Student: Which surface of the target, a bacterial VOC domain-containing protein, does this antibody Fv cover?

Tutor: It covers strands that mix hydrophobic and acidic side chains, plus neighboring helices and loops. The binding effects we discuss are predicted from computed structures, and none is measured.

Student: Here are the sequences, numbered sequentially along each chain.

Target: MGYSIEVLTLPVGDVDRAIRFYTEQAGFVLDVDYHPNAGFRVVQLTPPGSSSSIQFGIGLTDAAPGSVRATYLVVNDIETAHRELTGRGVPVSPIRHKAETGDWQGDHAPGIDPERRDYASFADFTDPDGNTWLLQERGYTRGSGSQG

Starting Fv: VH: QVQLQQSDAELVKPGASVKISCKASGYTSTKFVVHWVKQKPEQGLEWIGYIFAPFDATKYNEKFKGKATLTADKSSSTAYMQLNSLTSEDSAVYFCKMIHSLYWGQGTTLTVSS VL: DIVMTQSQKFMSTSLGNRVSVTCKASQNVLFLLAWFQQKPGQSPKTLIYSASIRFSGVPDRFTGSGSGTDFTLTINNVQSEDLAEYFCQQIRNLTRTFGGGTKLEIK

Predicted complex (target, then binder):
Amino acid sequence: MGYSIEVLTLPVGDVDRAIRFYTEQAGFVLDVDYHPNAGFRVVQLTPPGSSSSIQFGIGLTDAAPGSVRATYLVVNDIETAHRELTGRGVPVSPIRHKAETGDWQGDHAPGIDPERRDYASFADFTDPDGNTWLLQERGYTRGSGSQG
Amino acid sequence: QVQLQQSDAELVKPGASVKISCKASGYTSTKFVVHWVKQKPEQGLEWIGYIFAPFDATKYNEKFKGKATLTADKSSSTAYMQLNSLTSEDSAVYFCKMIHSLYWGQGTTLTVSS
Amino acid sequence: DIVMTQSQKFMSTSLGNRVSVTCKASQNVLFLLAWFQQKPGQSPKTLIYSASIRFSGVPDRFTGSGSGTDFTLTINNVQSEDLAEYFCQQIRNLTRTFGGGTKLEIK
């Protein structure tokens, strides 16, 4: 039987601020906020449609707040994701893409991949504590985009 | 793929207690959190509370404090809801669910009849 | 508690039509709203989350819209398998609350 990544711990300095960011701006669903005392708190949030979750809180990790870099958040329509995040006040980088199929070492070109190839289009954003996320597009189908 | 299997329907008398189970197959994670929901005929859905199994941590809708007690057995991936001092108002279908409603149990019908 | 209201309890339509199910929140829930479908004798299934994002496997004819306090689930080109009850749920806070439901009948 194989392994599964189910929960990733993110180090944050201000738990309530992180809850507001991940729910009210990033759209993650708050699953748990267990807060028995001042020295211990566990908050769990799940990206909609994901079976993997993030946790943060007090007493969960000794990593410095904001020290996690480049966690991938895969979406099926990066233009819609970018628009929704920016519309909710998240400073998301401009969309970029890999210019050549098979050349993974090259620089990105500005804008969305013209062919909407899987894994070719990227953007990034940072939570209030400095943890960073990469948006990456996979599974785009023309005509199935969001109405929102 | 996680499946939630709930215990069978119950017919009980007023004043009794009942314990409904919700077993998760294919899911043994330390993030085991189960929410419970009540559905009365013609009245929609009411959230009862949750249990976060790793710490036996519960949170209840104020309406259900004293009525419902949520517990879990982490080793069997089973959550339980005990309902006490039953009245006809407790007759309903009860659902367990996990992970932002991705997984719902099939429901357990409770009938409280004199 | 945040009260969720679905003012229409019943709706009737014909195959191929478009219908809209509405949901109002008693206070601002931003975009943190989900829609569920419950077919007779079954448990609810997720259709829409974050007000407008379709759950995996949900047909394109289901669309969600709105934010704040006013939300709409629109079903285009209604099919016979869409006979169900539709509920909204706010997920802004842990004390989740649901709308009263709207039963869709298909002639």
């Amino acid at each position: 039987m194989g392994y599964s990544i189910e929960v990733l711990t993110l180090p944050v300095g201000d738990v309530d601020r992180a809850i507001r960011f991940y729910t009210e701006q990033a759209g993650f669903v708050l699953d748990v906020d267990y807060h028995p005392n001042a020295g211990f708190r566990v908050v769990q949030l799940t990206p909609p449609g994901s079976s993997s979750s993030i946790q943060f809180g007090i007493g969960l990790t000794d990593a410095a707040p904001g020290s996690v870099r480049a966690t991938y958040l895969v979406v099926n329509d990066i233009e819609t994701a970018h628009r929704e995040l920016t519309g909710r006040g998240v400073p998301v980088s401009p969309i970029r893409h890999k210019a050549e199929t098979g050349d993974w070492q090259g620089d990105h070109a500005p804008g969305i991949d013209p062919e909407r190839r899987d894994y070719a289009s990227f953007a990034d954003f940072t939570d209030p504590d400095g943890n960073t996320w990469l948006l990456q597009e996979r599974g785009y189908t023309r005509g199935s985009g969001s109405q929102g | 793929q996680v499946q939630l299997q709930q215990s069978d329907a119950e017919l009980v008398k007023p004043g009794a207690s009942v314990k409904i189970s919700c077993k998760a197959s294919g899911y043994t994670s330390t993030k085991f959190v189960v929410h419970w929901v009540k559905q009365k005929p013609e009245q929609g859905l009411e959230w009862i509370g949750y249990i976060f199994a790793p710490f036996d941590a519960t949170k209840y809708n104020e309406k259900f404090k004293g009525k419902a007690t949520l517990t879990a057995d982490k080793s069997s991936s089973t959550a339980y809801m005990q309902l006490n001092s039953l009245t006809s108002e407790d007759s309903a279908v009860y659902f367990c669910k996990m992970i932002h409603s991705l997984y719902w149990g099939q429901g357990t019908t409770l009938t409280v009849s004199s | 508690d945040i009260v969720m209201t679905q003012s229409q309890k019943f709706m009737s339509t014909s195959l191929g039509n478009r219908v809209s199910v509405t949901c109002k929140a008693s206070q601002n829930v931003l975009f943190l709203l989900a829609w569920f479908q419950q077919k007779p004798g079954q448990s609810p299934k997720t259709l829409i989350y974050s007000a407008s994002i379709r759950f995996s496997g949900v047909p394109d004819r289901f669309t969600g819209s709105g934010s704040g306090t006013d939300f709409t689930l629109t079903i285009n080109n209604v099919q016979s398998e869409d006979l169900a009850e539709y509920f909204c749920q706010q997920i802004r806070n842990l004390t989740r609350t649901f709308g009263g439901g709207t039963k869709l009948e298909i002639k």

What does the opening round, heavy Y50K with light S52E and I53Y, do?

Tutor: It ranks lower than the start. Light Y53 gains a hydrogen bond to target N76, but light E52 sits near target E84, where like charges may repel. Heavy K50 only grazes target D31, and heavy V33 loses target V32. Like any round that ranks lower, it is discarded.

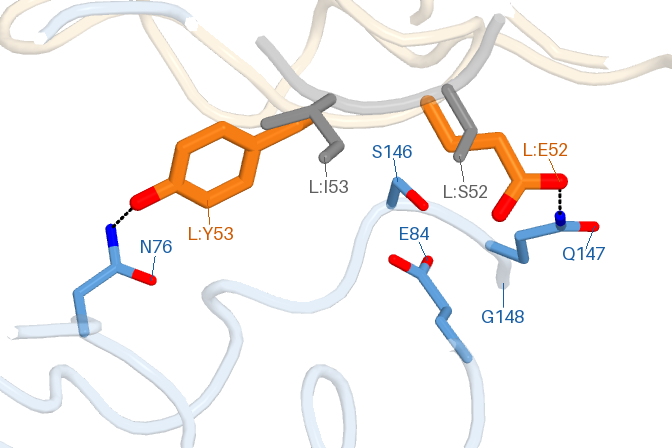
Light S52E and I53Y near target N76 and E84, with old side chains gray, new ones orange and target residues blue. Here and below, any dashes link polar atoms that lie close in one sampled model; the description keeps to bonds found in a majority of the models.

Student: What about light F31S and L94S?

Tutor: The pair ranks far lower. Light F31 lies against target E24, G27 and R88, while serine keeps only E24. Light L94 covers target L30 through D33, where serine finds no lasting contact. The binder shifts, plausibly because small polar groups leave both surfaces uncovered.

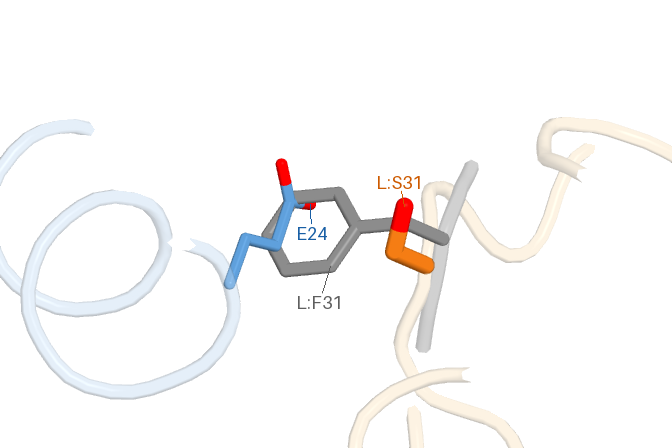
Light F31S beside target E24, with the old binder overlaid on the new pose.

Student: And heavy F55Y with heavy I99P?

Tutor: These swaps are predicted to boost binding, and both enter the running best. Tyrosine keeps the ring's contacts with target Y34, F40 and V42. Where isoleucine only brushes target T46, proline rests against target D31. Heavy H35 and K31 gain hydrogen bonds to target D31 and Q44, respectively. Proline may settle its CDR-H3 loop, but neither swap is tested alone.

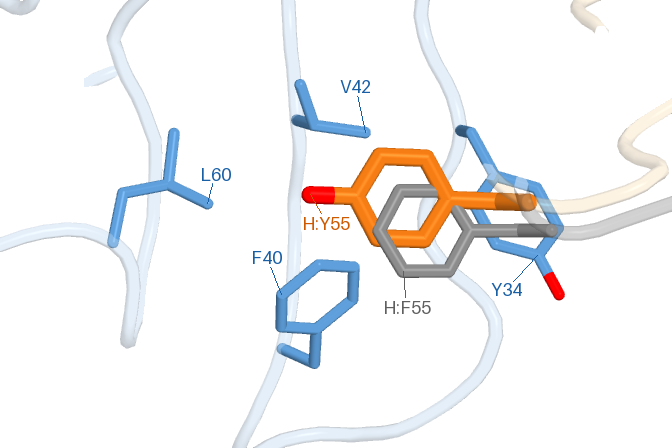
Heavy F55Y among target Y34, F40 and V42.

Student: How do light F31A and R96Y fare?

Tutor: They rank far below the running best. Alanine gives up the ring's contacts and just skims target E24. Tyrosine loses the arginine's hydrogen bond to the backbone of target L30, and the binder moves. Either loss could matter.

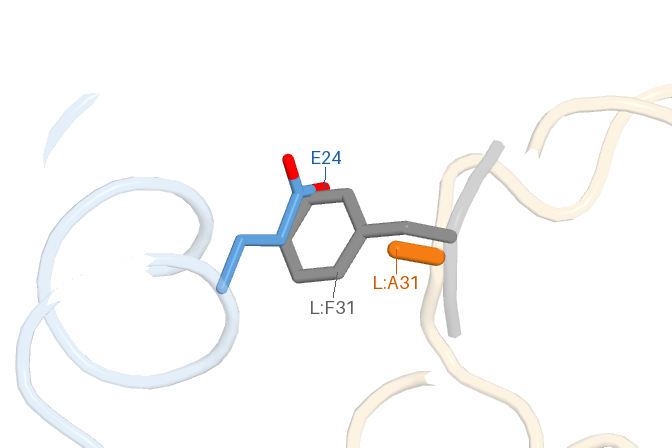
Light F31A near target E24, with the old binder overlaid on the new pose.

Student: Suppose we combine heavy A57V with light S52Y and R54K.

Tutor: That is predicted to diminish binding sharply. Valine touches target Y34 as alanine does, and both light positions are marginal before and after. Those contacts explain little, though heavy K31 and H35 lose their recently gained hydrogen bonds.

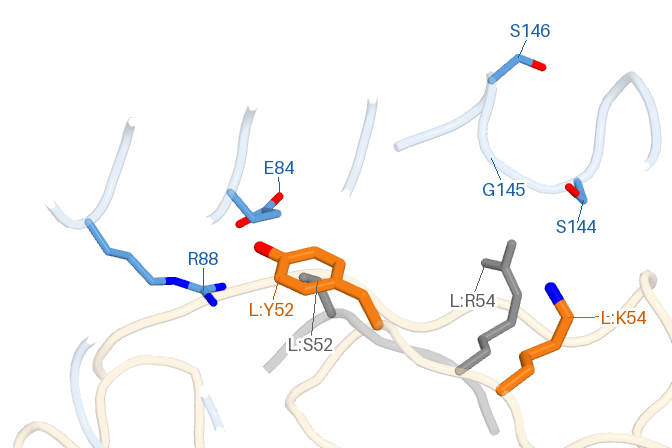
Light R54K and S52Y near target E84, R88 and G145.

Student: What happens with heavy F52W and light F31W?

Tutor: The design ranks much lower. Heavy W52 adds target Y34 to its V32 and V42 contacts, but heavy Y55 loses V42. Light W31 keeps target R88 while leaving E24 and G27. The bulkier rings may fit these sites less well.

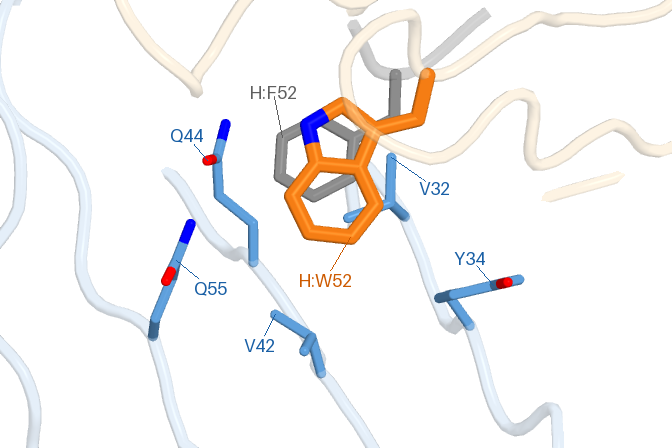
Heavy F52W beside target V32, Y34 and V42.

Student: Next, heavy S29Y and light L32N?

Tutor: Predicted binding diminishes greatly. Heavy S29's hydrogen bond to target E6 disappears, and tyrosine finds no stable partner. Light L32 leans on target T23 and E24, whereas asparagine hardly reaches T23. Leucine's nonpolar surface may suit the carbon portions of those side chains better.

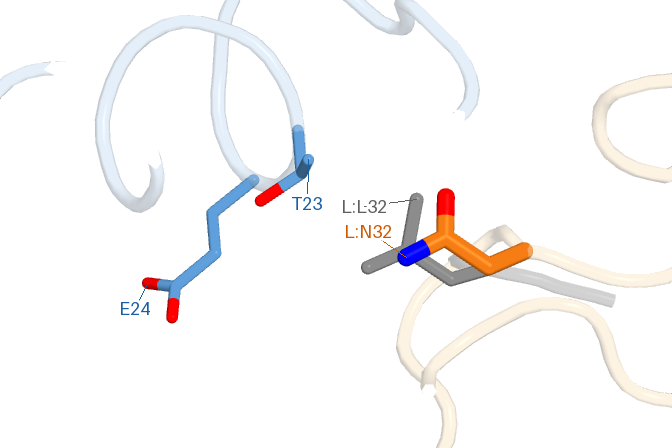
Light L32N next to target T23 and E24.

Student: How about light L30R with light S52N?

Tutor: This round ranks far lower. Arginine turns leucine's contact with target E24 into a salt bridge, and asparagine hydrogen-bonds to target R88. However, the arginine also approaches target R20, another positive charge. The binder shifts and loses heavy-chain contacts, which may outweigh the new bonds.

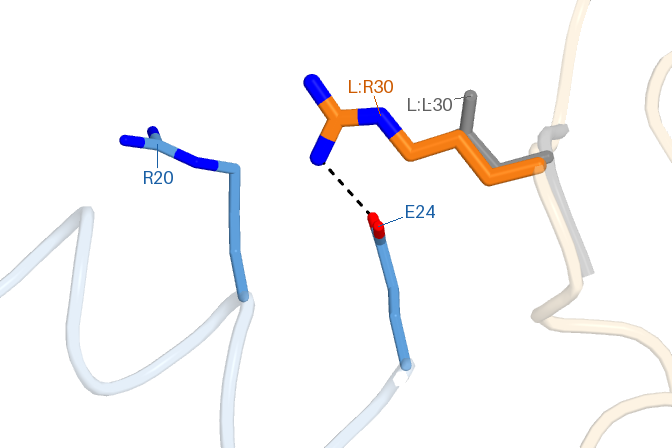
Light L30R near target R20 and E24, with the old binder overlaid on the new pose.

Student: And heavy V33S with light Y49K and L94I?

Tutor: Together they are predicted to diminish binding substantially. Serine abandons heavy V33's contacts with target D31 and V32, and lysine only grazes target P48, where the framework tyrosine rests. Isoleucine still covers target L30 and D33 and adds V32. The pose changes, and I suspect the lost nonpolar contacts.

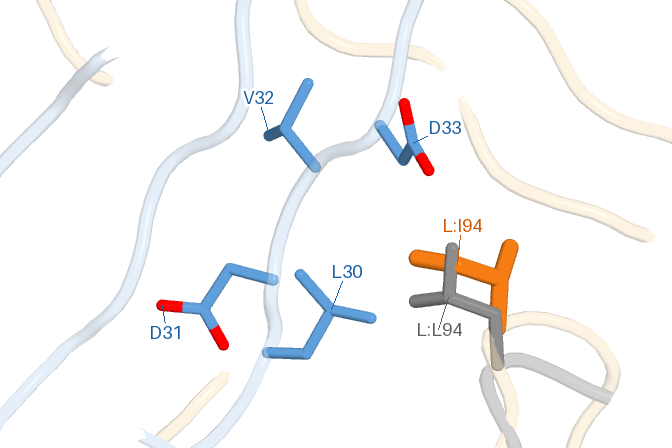
Light L94I along target L30, D31, V32 and D33.

Student: What comes of heavy Y50F with light F31G and L94H?

Tutor: A much lower rank. Heavy F50 keeps target V32 but lacks the hydroxyl that bonds to the backbone of target D33. Light H94 bonds to that backbone at the expense of leucine's packing. Glycine trades the ring's contacts for a backbone hydrogen bond to target E24. The binder repositions, so these bonds seem poor substitutes.

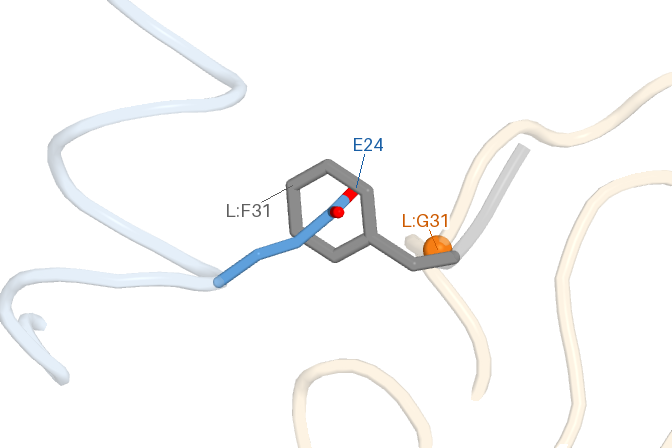
Light F31G by target E24, with the old binder overlaid on the new pose.

Student: Then heavy V33N, heavy Y50I and light F31Y?

Tutor: That combination ranks far lower too. The original residues touch target D31, V32 and D33 on the heavy side, and E24, G27 and R88 on the light side. The new arrangement is too uncertain to say what replaces those contacts.

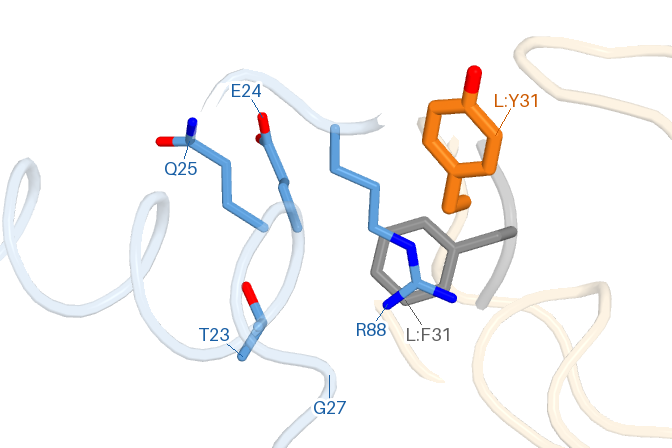
Light F31Y with target E24, G27 and R88.

Student: What if heavy Y55F accompanies light F31Q?

Tutor: Binding is predicted to diminish markedly. Heavy F55 restores the starting residue and touches the same partners as tyrosine. Glutamine retains target R88 and bonds to the backbone of target E24, but loses G27, and light R92's salt bridge to E24 breaks. That points toward the lost ring, without isolating it.

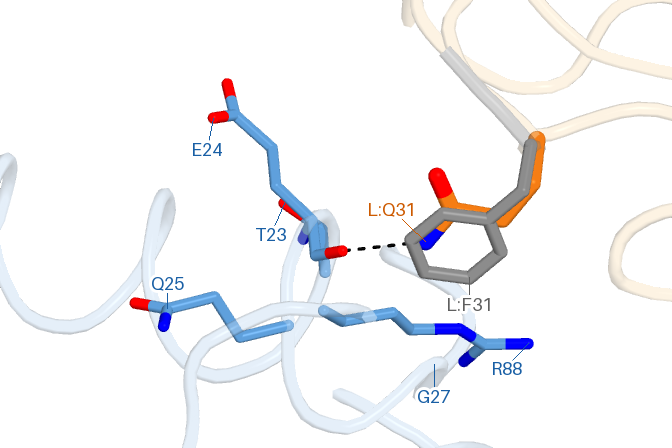
Light F31Q beside target E24, G27 and R88.

Student: Where do heavy T28R, heavy V33M and light F55W land?

Tutor: They rank higher, and all join the running best. Methionine keeps valine's contacts with target D31 and V32. Heavy R28, like threonine, only skims target E6, and light W55 loses even phenylalanine's faint contacts. The binder shifts: heavy K31 and F52 settle against target Q44, and heavy H100 hydrogen-bonds to target T46, while some earlier hydrogen bonds go. The longer, flexible methionine may encourage this fit, but the credit is shared.

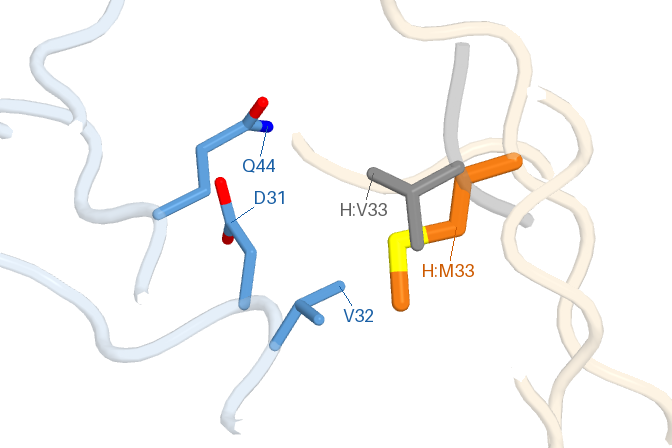
Heavy V33M near target D31, V32 and Q44.

Student: From there, what about heavy K31Y, heavy F52Y and light F31K?

Tutor: They rank far lower. Heavy Y31 keeps target E6 and V7 but loses lysine's contact with Q44 and its hydrogen bonds to S51 and S53. Heavy Y52 adds a hydrogen bond to target Q44. Light K31 loses the ring's contact with target R88, perhaps partly because both are positive.

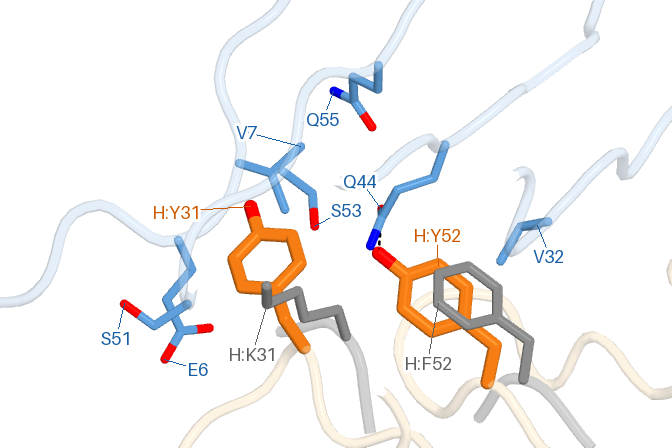
Heavy K31Y and F52Y near target E6, V7, Q44 and S53.

Student: And heavy K31Y with light R96W?

Tutor: A steep drop in binding is predicted. In a shifted pose, tyrosine lies against target V42, Q44 and Q55 and bonds to Q55, but lysine's serine bonds vanish, as do heavy T30's bonds to target E6. Tryptophan forfeits light R96's bond to the backbone of target L30. Rings apparently struggle to replace these long hydrogen-bond donors.

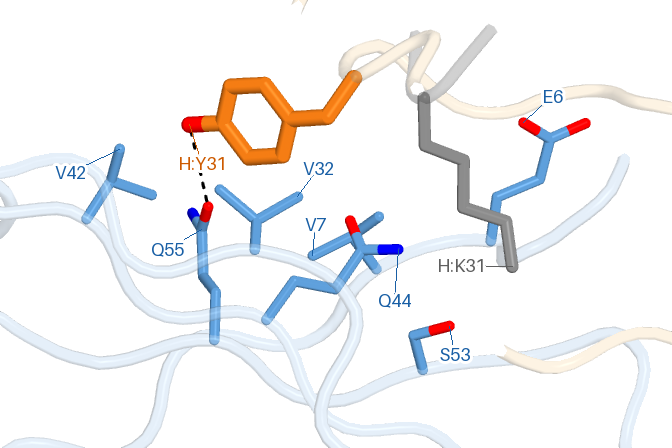
Heavy K31Y among target V42, Q44, S53 and Q55.

Student: Which design comes out best?

Tutor: The one carrying heavy T28R, V33M, F55Y and I99P with light F55W. It ranks far above the start, with a confidently predicted interface.

Final Fv: VH: QVQLQQSDAELVKPGASVKISCKASGYRSTKFMVHWVKQKPEQGLEWIGYIFAPYDATKYNEKFKGKATLTADKSSSTAYMQLNSLTSEDSAVYFCKMPHSLYWGQGTTLTVSS VL: DIVMTQSQKFMSTSLGNRVSVTCKASQNVLFLLAWFQQKPGQSPKTLIYSASIRWSGVPDRFTGSGSGTDFTLTINNVQSEDLAEYFCQQIRNLTRTFGGGTKLEIK

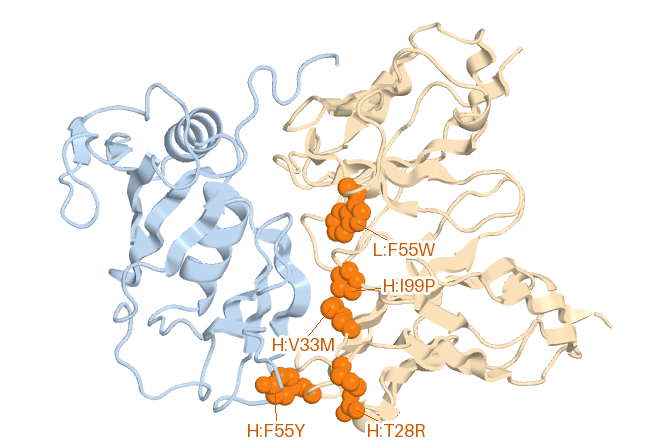
The final complex, with the target pale blue, the binder pale orange and side chains that differ from the start as orange spheres.

Student: So what does this target want?

Tutor: The predictions favor nonpolar cover for its strands: heavy M33, Y50 and F52 around target V32, heavy Y55 over target Y34, F40 and V42, and light L94 along target L30 through D33. At the edges, they favor light F31 against target R88 and light Y49 against target P48.

They also favor well-placed polar groups: heavy S29 and T30 for target E6, heavy K31 for target S51 and S53, heavy H100 for target D31 and T46, light R92 for target E24, and light R96 for the backbone of target L30.

They disfavor like charges near target R20 or E84, rings at heavy 31 or light 96, and trading nonpolar cover for small polar groups. Every round replacing light F31 ranks far lower, even with another aromatic. Since swaps always come in groups, each preference remains an inference.